# Around an Exposed Tryptophan: Designing a Minibinder for an SMI1/KNR4 Family Protein

A tryptophan is the most distinctive feature of this site. It lies on a target helix, with a phenylalanine and a lysine close by in sequence, and offers a binder a broad aromatic surface beside a positive charge. The target is a bacterial protein of the SMI1/KNR4 family, and the sequence shown may be only one of its domains. The binder is a minibinder of 63 residues. All structures and binding outcomes described here were computed; none was measured in a laboratory.

Target sequence: MKLLNAKELYDTFEYPESFQKVVELNLIDYDLWYLMSNEQVLTRIEGLKNRYPNRKLIPFARRDDSDDIACFEIGKADKVEIIHDFTGVGYEQRKEFETFWDWFKSAIDEMVEYNE

Starting design: MRKLSKQERAEFRKELLAVLDEFERYFERPSSSSNPSDEDREAEQALALSIIQFLEEFREAKQ

A model of the two together, with the target as the first chain:
């Protein structure tokens, strides 16, 4: 999977090095969560701009069984925010992780818990 | 791989989380100590392949 050019998303955005490493190593599909393709990101980011115009969210992963998506946000480094999309403005954020690694480990651990 | 028992799933989870922790720790190593070597890249790739293998085995077990 190739990452989008930062200019195609937002002028000031760069993907965290942690995320870039995971993509480089082909760690894409975690059964429950999976990383979005560039085409999926472009489509979703247009929707997110319309639904949450006061935020600059960069979606990067989706949960297979819901409308939950994991996003970076401009100005927040590698913090990950879980957005329940299509919810009213101000109610969309469900959870957050201080680092990409916190989210990454949680996403894979949820696979084990979900399939008990 | 056959369906795992409750105890076998707990053991699998423990091993997987340990690999994930080691992967994060390897990534978080101070870069000021040295430039990445071929050994460092190989170790990261091996950890990533272990994670991929765990994911594939788990998917097979849940069938």
């Amino acid at each position: 999977m190739k990452l989008l050019n930062a200019k195609e998303l937002y002028d000031t955005f760069e993907y965290p090095e942690s995320f870039q490493k995971v993509v480089e190593l082909n760690l894409i599909d975690y059964d429950l969560w999976y990383l979005m393709s560039n085409e999926q990101v472009l489509t979703r980011i247009e929707g997110l701009k319309n639904r949450y115009p006061n935020r600059k969210l960069i979606p990067f992963a989706r949960r297979d069984d819901s409308d939950d998506i994991a996003c970076f946000e401009i100005g927040k480094a590698d913090k990950v925010e879980i957005i329940h999309d299509f919810t009213g403005v101000g109610y969309e954020q469900r959870k957050e992780f201080e680092t990409f690694w916190d989210w990454f480990k949680s996403a894979i651990d949820e696979m084990v818990e979900y399939n008990e | 791989m056959r369906k795992l028992s409750k105890q076998e799933r707990a053991e699998f989870r423990k091993e997987l989380l340990a690999v994930l922790d080691e992967f994060e720790r390897y990534f978080e190593r101070p870069s000021s100590s040295s430039n990445p070597s071929d050994e460092d890249r190989e170790a990261e790739q091996a950890l990533a392949l272990s994670i991929i293998q765990f994911l594939e085995e788990f998917r097979e077990a849940k069938q």

The tryptophan is target Trp101. In the starting design, binder residues Phe23, Glu24, Phe27 and Glu28, all on helix 1, packed against it. Phe27 also touched target Glu17, Ser18 and Lys21, while Leu20 covered target Phe104, Lys105 and Ile108.

Charged pairs surrounded this greasy strip. Binder Arg13 paired with target Asp109 and Glu113, and binder Asp21 and Glu24 with target Lys105. On helix 2, Glu44 paired with target Lys21, and Arg59 with target Asp29 and Asp31. Ile51 and Ile52 lay on target Leu27, Leu55 on target Tyr30 and Met111, and Phe58 on target Met111, Val112 and Asn115. Just past the helix, Lys62 paired with target Asp31.

Each design below is compared with the current lead, the best design up to that point.

## Leu20→Thr + Glu28→Tyr + Phe58→Tyr

This design changed two helix 1 positions and one on helix 2. It scored below the starting design in predicted binding, so the starting design remained the current lead. Leu20 had packed on target Phe104, Lys105 and Ile108; Glu28 had packed on Trp101 and hydrogen-bonded to it; Phe58 had covered Met111, Val112 and Asn115. The variant's modelled placement was too uncertain to say what replaced these contacts. Threonine is smaller and more polar than leucine, which may have suited the greasy patch poorly, but the three substitutions cannot be separated.

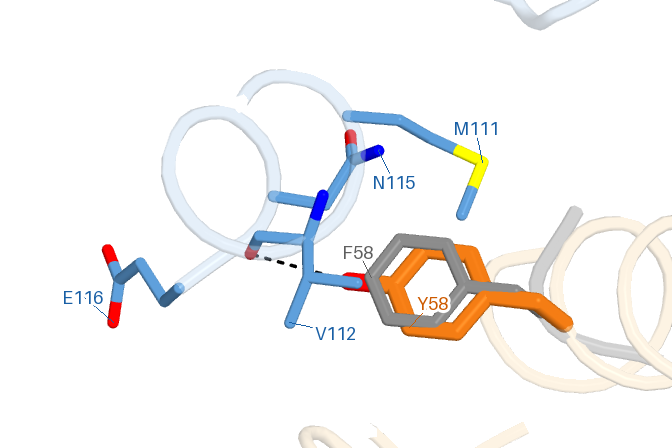
Close-up of binder Phe58→Tyr near target Met111, Val112, Asn115 and Glu116, with the old side chain gray, the new one orange and the target residues blue. Each close-up shows one of several predicted models, with close polar atoms joined by dashes; the discussion ignores those that don't recur across predictions.

## Leu17→Gln + Leu20→Asn + Lys62→Ile

Here two helix 1 leucines became polar amides, and the lysine after helix 2 became isoleucine. Predicted affinity decreased, and the starting design was kept. In it, Leu17 packed on target Asp109, Leu20 on Phe104, Lys105 and Ile108, and Lys62 formed a salt bridge with Asp31. No trustworthy arrangement of the new side chains emerged. Isoleucine carries no charge and cannot pair with Asp31, a likely cost, though its share of the decrease is unknown.

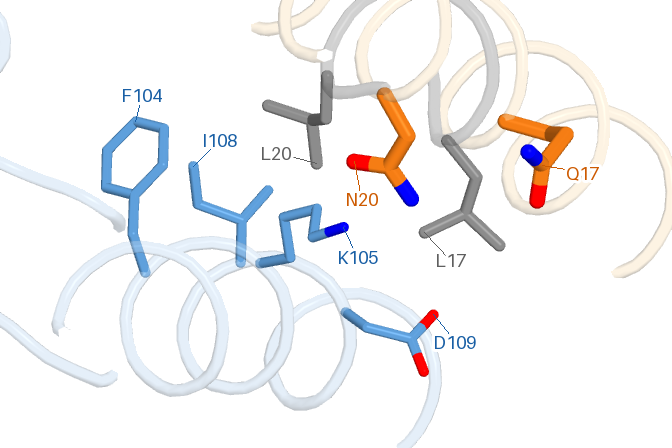
Close-up of binder Leu17→Gln and Leu20→Asn, laid onto the earlier design's pose, near target Phe104, Lys105, Ile108 and Asp109.

## Leu17→Met

This single substitution exchanged one nonpolar side chain for another in the middle of helix 1. It was predicted to strengthen binding, and Met17 was carried forward in a new current lead. Both leucine and methionine packed on target Asp109, so the direct contact does not account for the gain. Elsewhere, binder Glu24 no longer sat close to the like-charged target Asp102. Less repulsion there may have helped, but that is an inference from a small change.

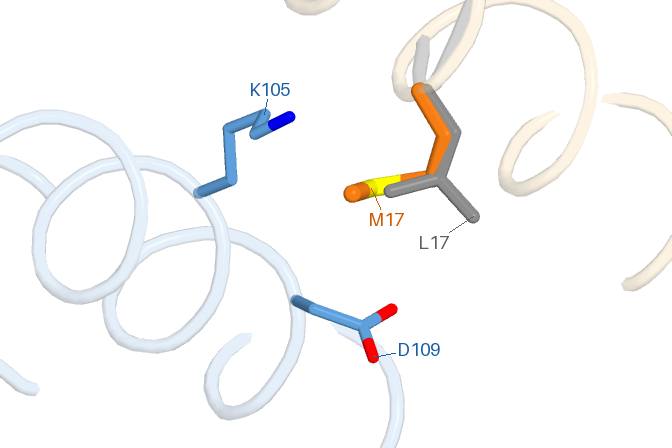
Close-up of binder Leu17→Met near target Lys105 and Asp109.

## Phe27→Tyr + Leu55→Met + Phe58→Val

One substitution fell beside Trp101 and two on the helix 2 face that meets Met111. Predicted affinity dropped sharply, and the lead with Met17 stood. Its Phe27 packed on target Glu17, Ser18, Lys21 and Trp101; Leu55 on Tyr30 and Met111; Phe58 on Met111, Val112 and Asn115. The model gave no dependable position for the replacements. Valine is much smaller than phenylalanine and may have left part of the surface uncovered, but this design cannot assign the loss to any one position.

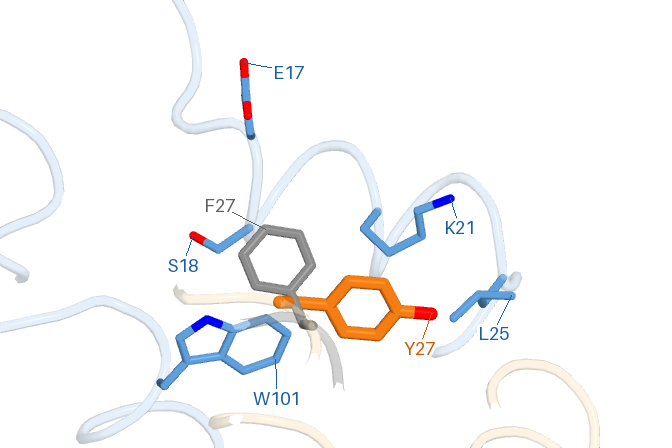
Close-up of binder Phe27→Tyr near target Glu17, Ser18, Lys21, Leu25 and Trp101.

## Glu44→Leu + Gln45→Asn + Ile52→Lys

All three substitutions were on helix 2, facing the target around Lys21 to Leu27. Together they were predicted to boost binding, and all three joined Met17 in the current lead. Glu44 had formed a salt bridge with target Lys21; Leu44 gave that up for light contact with Lys21 and Leu25. Position 45 touched Leu25 only lightly before and after. Ile52 had packed on Leu27, whereas the Lys52 side chain hydrogen-bonded to the backbone of Leu25 and packed on Asn26 and Leu27. Binder Phe23 lost its contact with target Phe104. The new polar contact from lysine, which isoleucine's side chain cannot make, is a plausible source of the gain, but the credit belongs to the group.

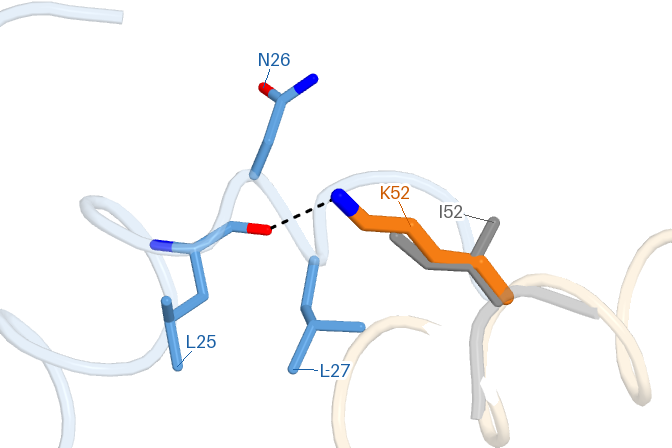
Close-up of binder Ile52→Lys near target Leu25, Asn26 and Leu27.

## Phe27→Tyr + Ala43→His

This design paired a tyrosine beside Trp101 with a histidine on helix 2. It scored far below the current lead in predicted binding, and neither substitution was kept. Phe27 had rested on target Glu17, Ser18, Lys21 and Trp101, while Ala43 had made no steady contact with the target. Neither new side chain could be placed with assurance. Tyrosine brings a polar hydroxyl to a spot that phenylalanine filled without one, which may have been unfavorable in this setting.

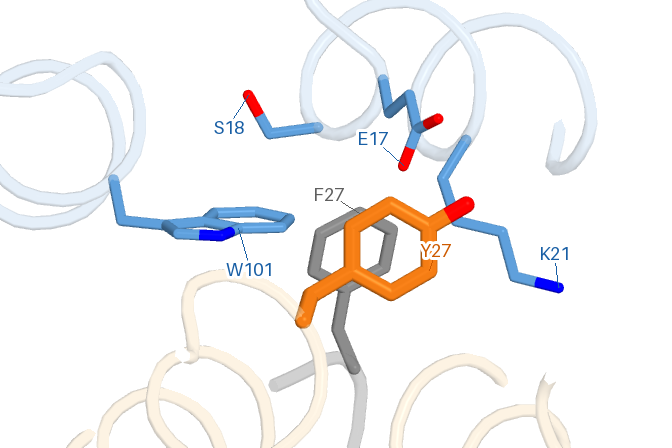
Close-up of binder Phe27→Tyr near target Glu17, Ser18, Lys21 and Trp101.

## Leu55→Met + Phe58→Val + Lys62→Arg

These substitutions ran along the end of helix 2 and into the tail. The set was predicted to weaken binding, so the current lead was unchanged. Met55 still packed on target Tyr30 and Met111, and Val58 still reached Met111, Val112 and Asn115. Arg62 kept the salt bridge with Asp31 and added packing on Asn115. Nearby, binder Arg59 gained contact with Met111 but lost its salt bridge with Asp29, and Ala48 came away from Leu27. The lost charge pair may have contributed; no single substitution can be blamed.

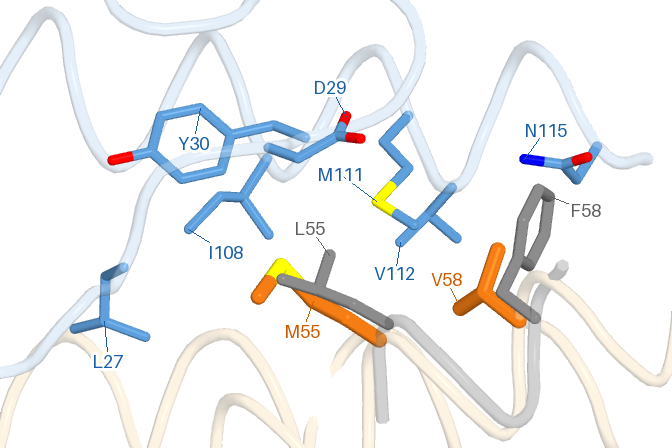
Close-up of binder Leu55→Met and Phe58→Val near target Leu27, Asp29, Tyr30, Ile108, Met111, Val112 and Asn115.

## Phe27→Tyr

Here the tyrosine was tested alone. Predicted affinity decreased by a large margin, and Phe27 stayed in the current lead. The phenylalanine's contacts with target Glu17, Ser18, Lys21 and Trp101 had no reliable counterpart, because the variant's modelled pose was uncertain. With no partner substitution to share the blame, the loss belongs to the added hydroxyl, at least in this version of the binder.

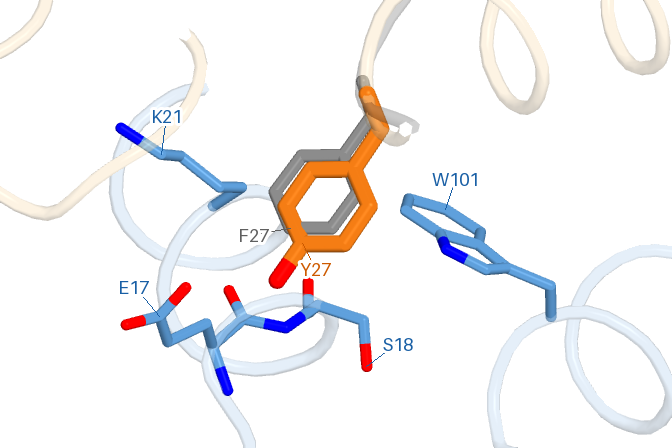
Close-up of the single substitution Phe27→Tyr in the binder near target Glu17, Ser18, Lys21 and Trp101.

## Phe27→His + Phe58→Val + Arg59→Ala

This design altered the Trp101 contact and two neighboring helix 2 positions. It was predicted to diminish binding severely, and the current lead held its place. Phe27 had packed on Glu17, Ser18, Lys21 and Trp101 of the target, and Phe58 on Met111, Val112 and Asn115. Arg59 had paired with Asp29 and Asp31 and hydrogen-bonded to the Asp29 backbone. The replacements' contacts could not be read with confidence. Alanine has no charge with which to answer the two aspartates, one likely cost among three entangled changes.

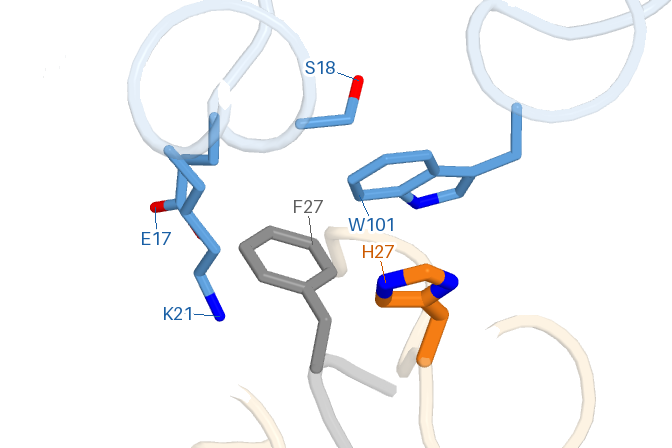
Close-up of binder Phe27→His near target Glu17, Ser18, Lys21 and Trp101.

## Phe27→Tyr + Pro30→Ile

Tyrosine was tried again beside Trp101, this time with isoleucine replacing a proline three residues further along. The pair was predicted to strengthen binding greatly, and both substitutions entered the current lead. Tyr27 kept the packing on target Glu17, Ser18, Lys21 and Trp101, and its side chain added a hydrogen bond to the Ser18 backbone. Neither Pro30 nor Ile30 made steady contact with the target. Binder Phe23 regained Phe104 and Leu44 packed on Leu25, while Glu28 lost its hydrogen bond to Trp101 and Ala48 its contact with Leu27.

Since tyrosine alone had fared badly, its hydroxyl seems to pay off only in the right setting. Ile30 may help provide that setting through the binder's own shape, but it was not tested alone.

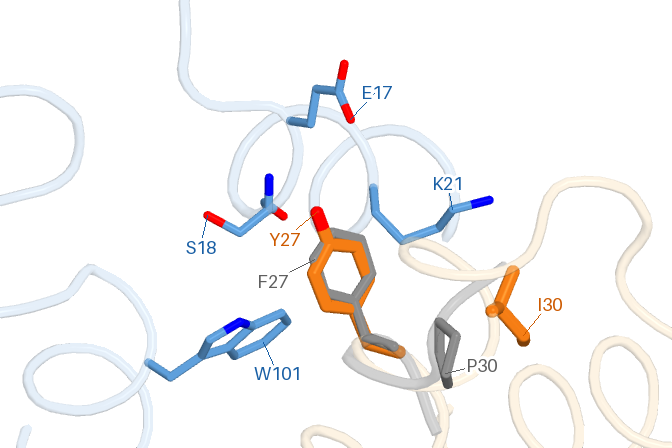
Close-up of binder Phe27→Tyr and Pro30→Ile near target Glu17, Ser18, Lys21 and Trp101.

## Glu11→Lys + Ser31→Met

Both substitutions were at helix 1 positions that made no steady contact with the target. Predicted affinity was essentially unchanged, and the current lead was retained. Lys11 still made no steady contact, while Met31 packed on target Glu17. Binder Arg9 also gained a hydrogen bond to the backbone of Asn115. A nonpolar side chain against a charged glutamate may add little, which would fit the flat result.

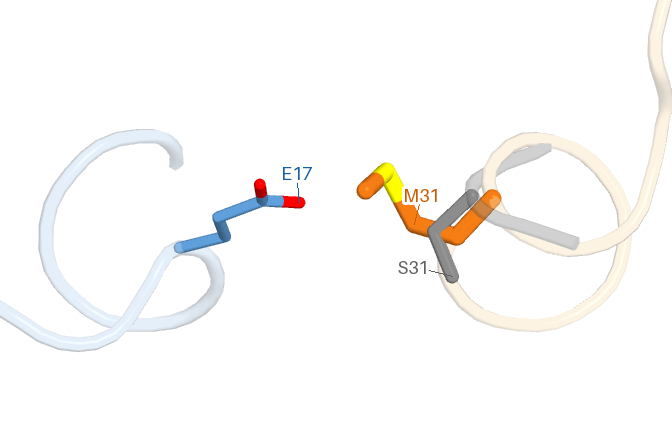
Close-up of binder Ser31→Met near target Glu17.

## Lys6→Asp + Ser31→Met + Phe58→Val

This combination reversed a charge near the start of helix 1, repeated the methionine at position 31 and shortened the side chain at position 58. It scored far below the current lead in predicted binding and was not adopted. Asp6, like Lys6, had no steady target contact, and Met31 again packed on Glu17. Val58 kept only Met111, where Phe58 had also covered Val112 and Asn115. Valine's smaller size fits that shrinkage and probably contributed, although Lys6→Asp cannot be excluded.

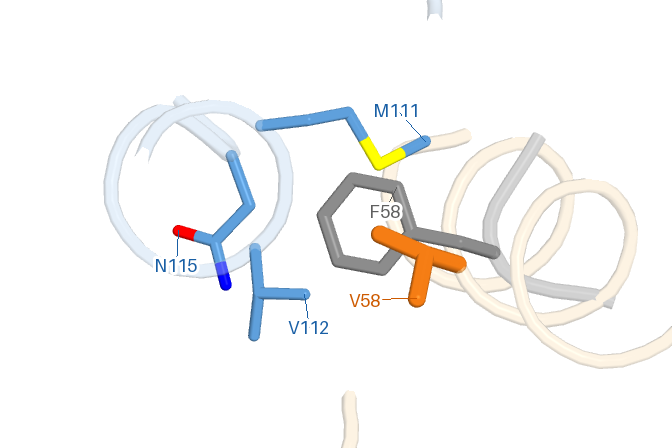
Close-up of binder Phe58→Val near target Met111, Val112 and Asn115.

## Arg13→Thr + Leu44→Gln + Arg59→Tyr

Two arginines and a leucine were replaced together. Predicted affinity fell steeply, leaving the current lead in place. Arg13 had formed salt bridges with target Asp109 and Glu113 and packed on Val112; Leu44 had packed on Lys21 and Leu25; Arg59 by now made only slight contact with Asp29 and Asp31. The new side chains could not be positioned with any certainty. Threonine is uncharged, so losing Arg13's pairing with two acids is a reasonable suspect, though not an isolated one.

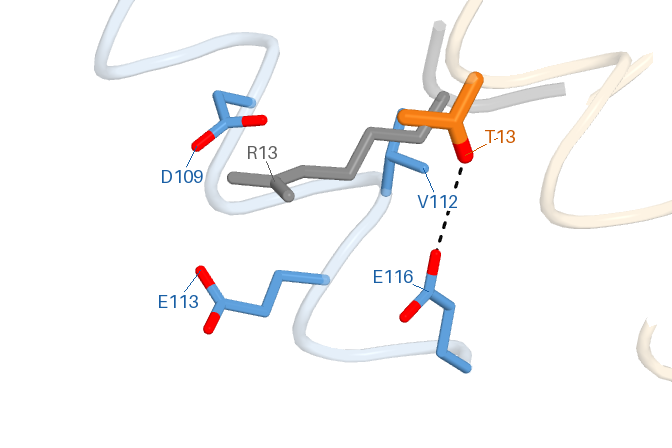
Close-up of binder Arg13→Thr near target Asp109, Val112, Glu113 and Glu116.

## Leu20→Trp + Ala48→Asn + Phe58→Met

This design enlarged one contact residue, made another polar and replaced an aromatic ring with a flexible chain. It was predicted to weaken binding by a wide margin, and the current lead survived intact. Leu20 had packed on target Phe104, Lys105 and Ile108, Ala48 on Leu25, and Phe58 on Met111, Val112 and Asn115. What the substitutes touched remained unclear. Tryptophan is far bulkier than leucine and may not have fitted the space, but the other two changes could equally have mattered.

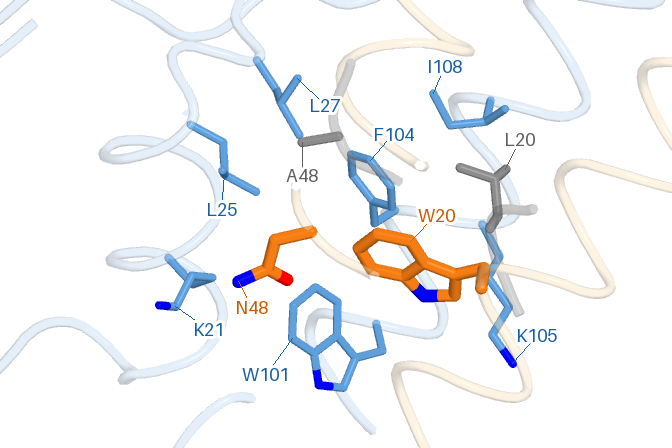
Close-up of binder Leu20→Trp and Ala48→Asn near target Lys21, Leu25, Leu27, Trp101, Phe104, Lys105 and Ile108.

## Leu55→Met

Tested by itself, this helix 2 substitution was predicted to diminish binding, so Leu55 was kept. Leucine had packed on target Tyr30 and Met111; methionine touched both and also reached Ile108. The contacts therefore do not explain the loss. One possibility is that methionine's greater flexibility makes it costlier to hold in place.

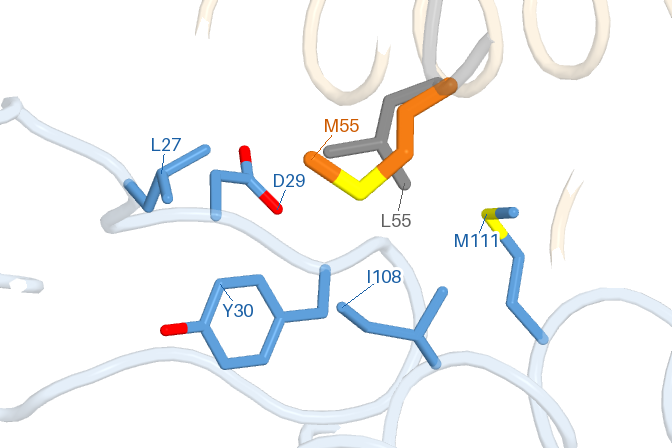
Close-up of the single substitution Leu55→Met in the binder near target Leu27, Asp29, Tyr30, Ile108 and Met111.

## Ser31→Met + Leu55→Met

The two methionines were then combined. Predicted affinity decreased again, and neither was adopted. Met31 packed on target Glu17, and Met55 on Tyr30, Ile108 and Met111, as each had before. The extra contact at position 31 evidently did not offset the rest, in line with the loss predicted for Leu55→Met alone.

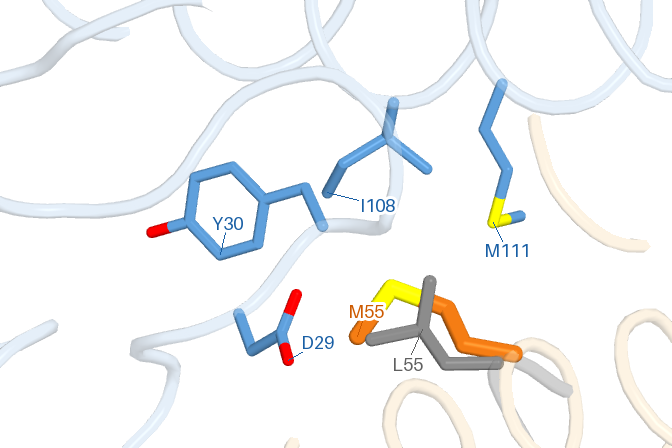
Close-up of binder Leu55→Met, from the design that also carried Ser31→Met, near target Asp29, Tyr30, Ile108 and Met111.

## The Final Design

The best design overall was the lead established by Phe27→Tyr + Pro30→Ile. It also carried Leu17→Met, Glu44→Leu, Gln45→Asn and Ile52→Lys, and its predicted binding was far stronger than the starting design's.

Final design: MRKLSKQERAEFRKELMAVLDEFERYYERISSSSNPSDEDREALNALALSIKQFLEEFREAKQ

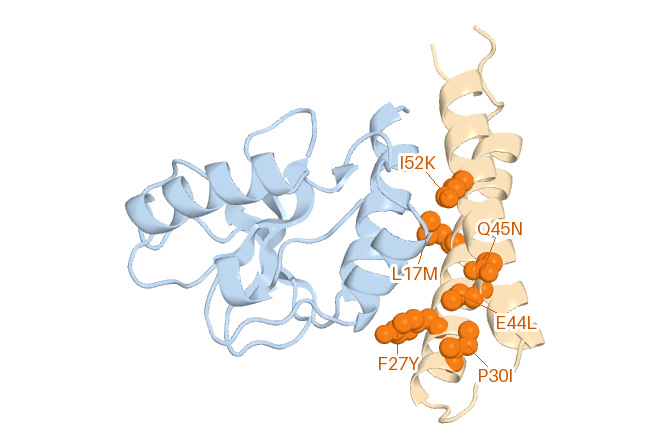
The whole final complex, with the target pale blue, the binder pale orange and the side chains that differ from the starting design shown as orange spheres.

## What This Target Wants from a Binder

The predictions favor a greasy, well-fitted center with charges placed around it. Beside target Trp101, binder position 27 wants an aromatic ring. Phenylalanine served alongside Pro30, whereas tyrosine was favored only together with Ile30; histidine appeared only in a much weaker combination. Position 20 appears to want leucine against Phe104, Lys105 and Ile108, since threonine, asparagine and tryptophan all appeared in losing groups.

On helix 2, leucine at position 55 is the better-supported choice, because methionine lost when tested alone. Phenylalanine at 58 is favored more tentatively: tyrosine, valine and methionine all lost there, but always in company. At position 17, methionine was favored over leucine in a direct test. Lysine at 52, which can reach the Leu25 backbone, and leucine at 44 came from a winning group, so their separate worth is unproven.

Around the rim, charge should complement charge: Arg13 facing Asp109 and Glu113, Asp21 and Glu24 facing Lys105, and Lys62 facing Asp31. The designs that removed the charge at 13 or 62 scored lower, though other changes accompanied them. The predictions advise against polar or ill-sized replacements in the greasy center, against discarding these charge pairs, and against assuming that an added contact means tighter binding.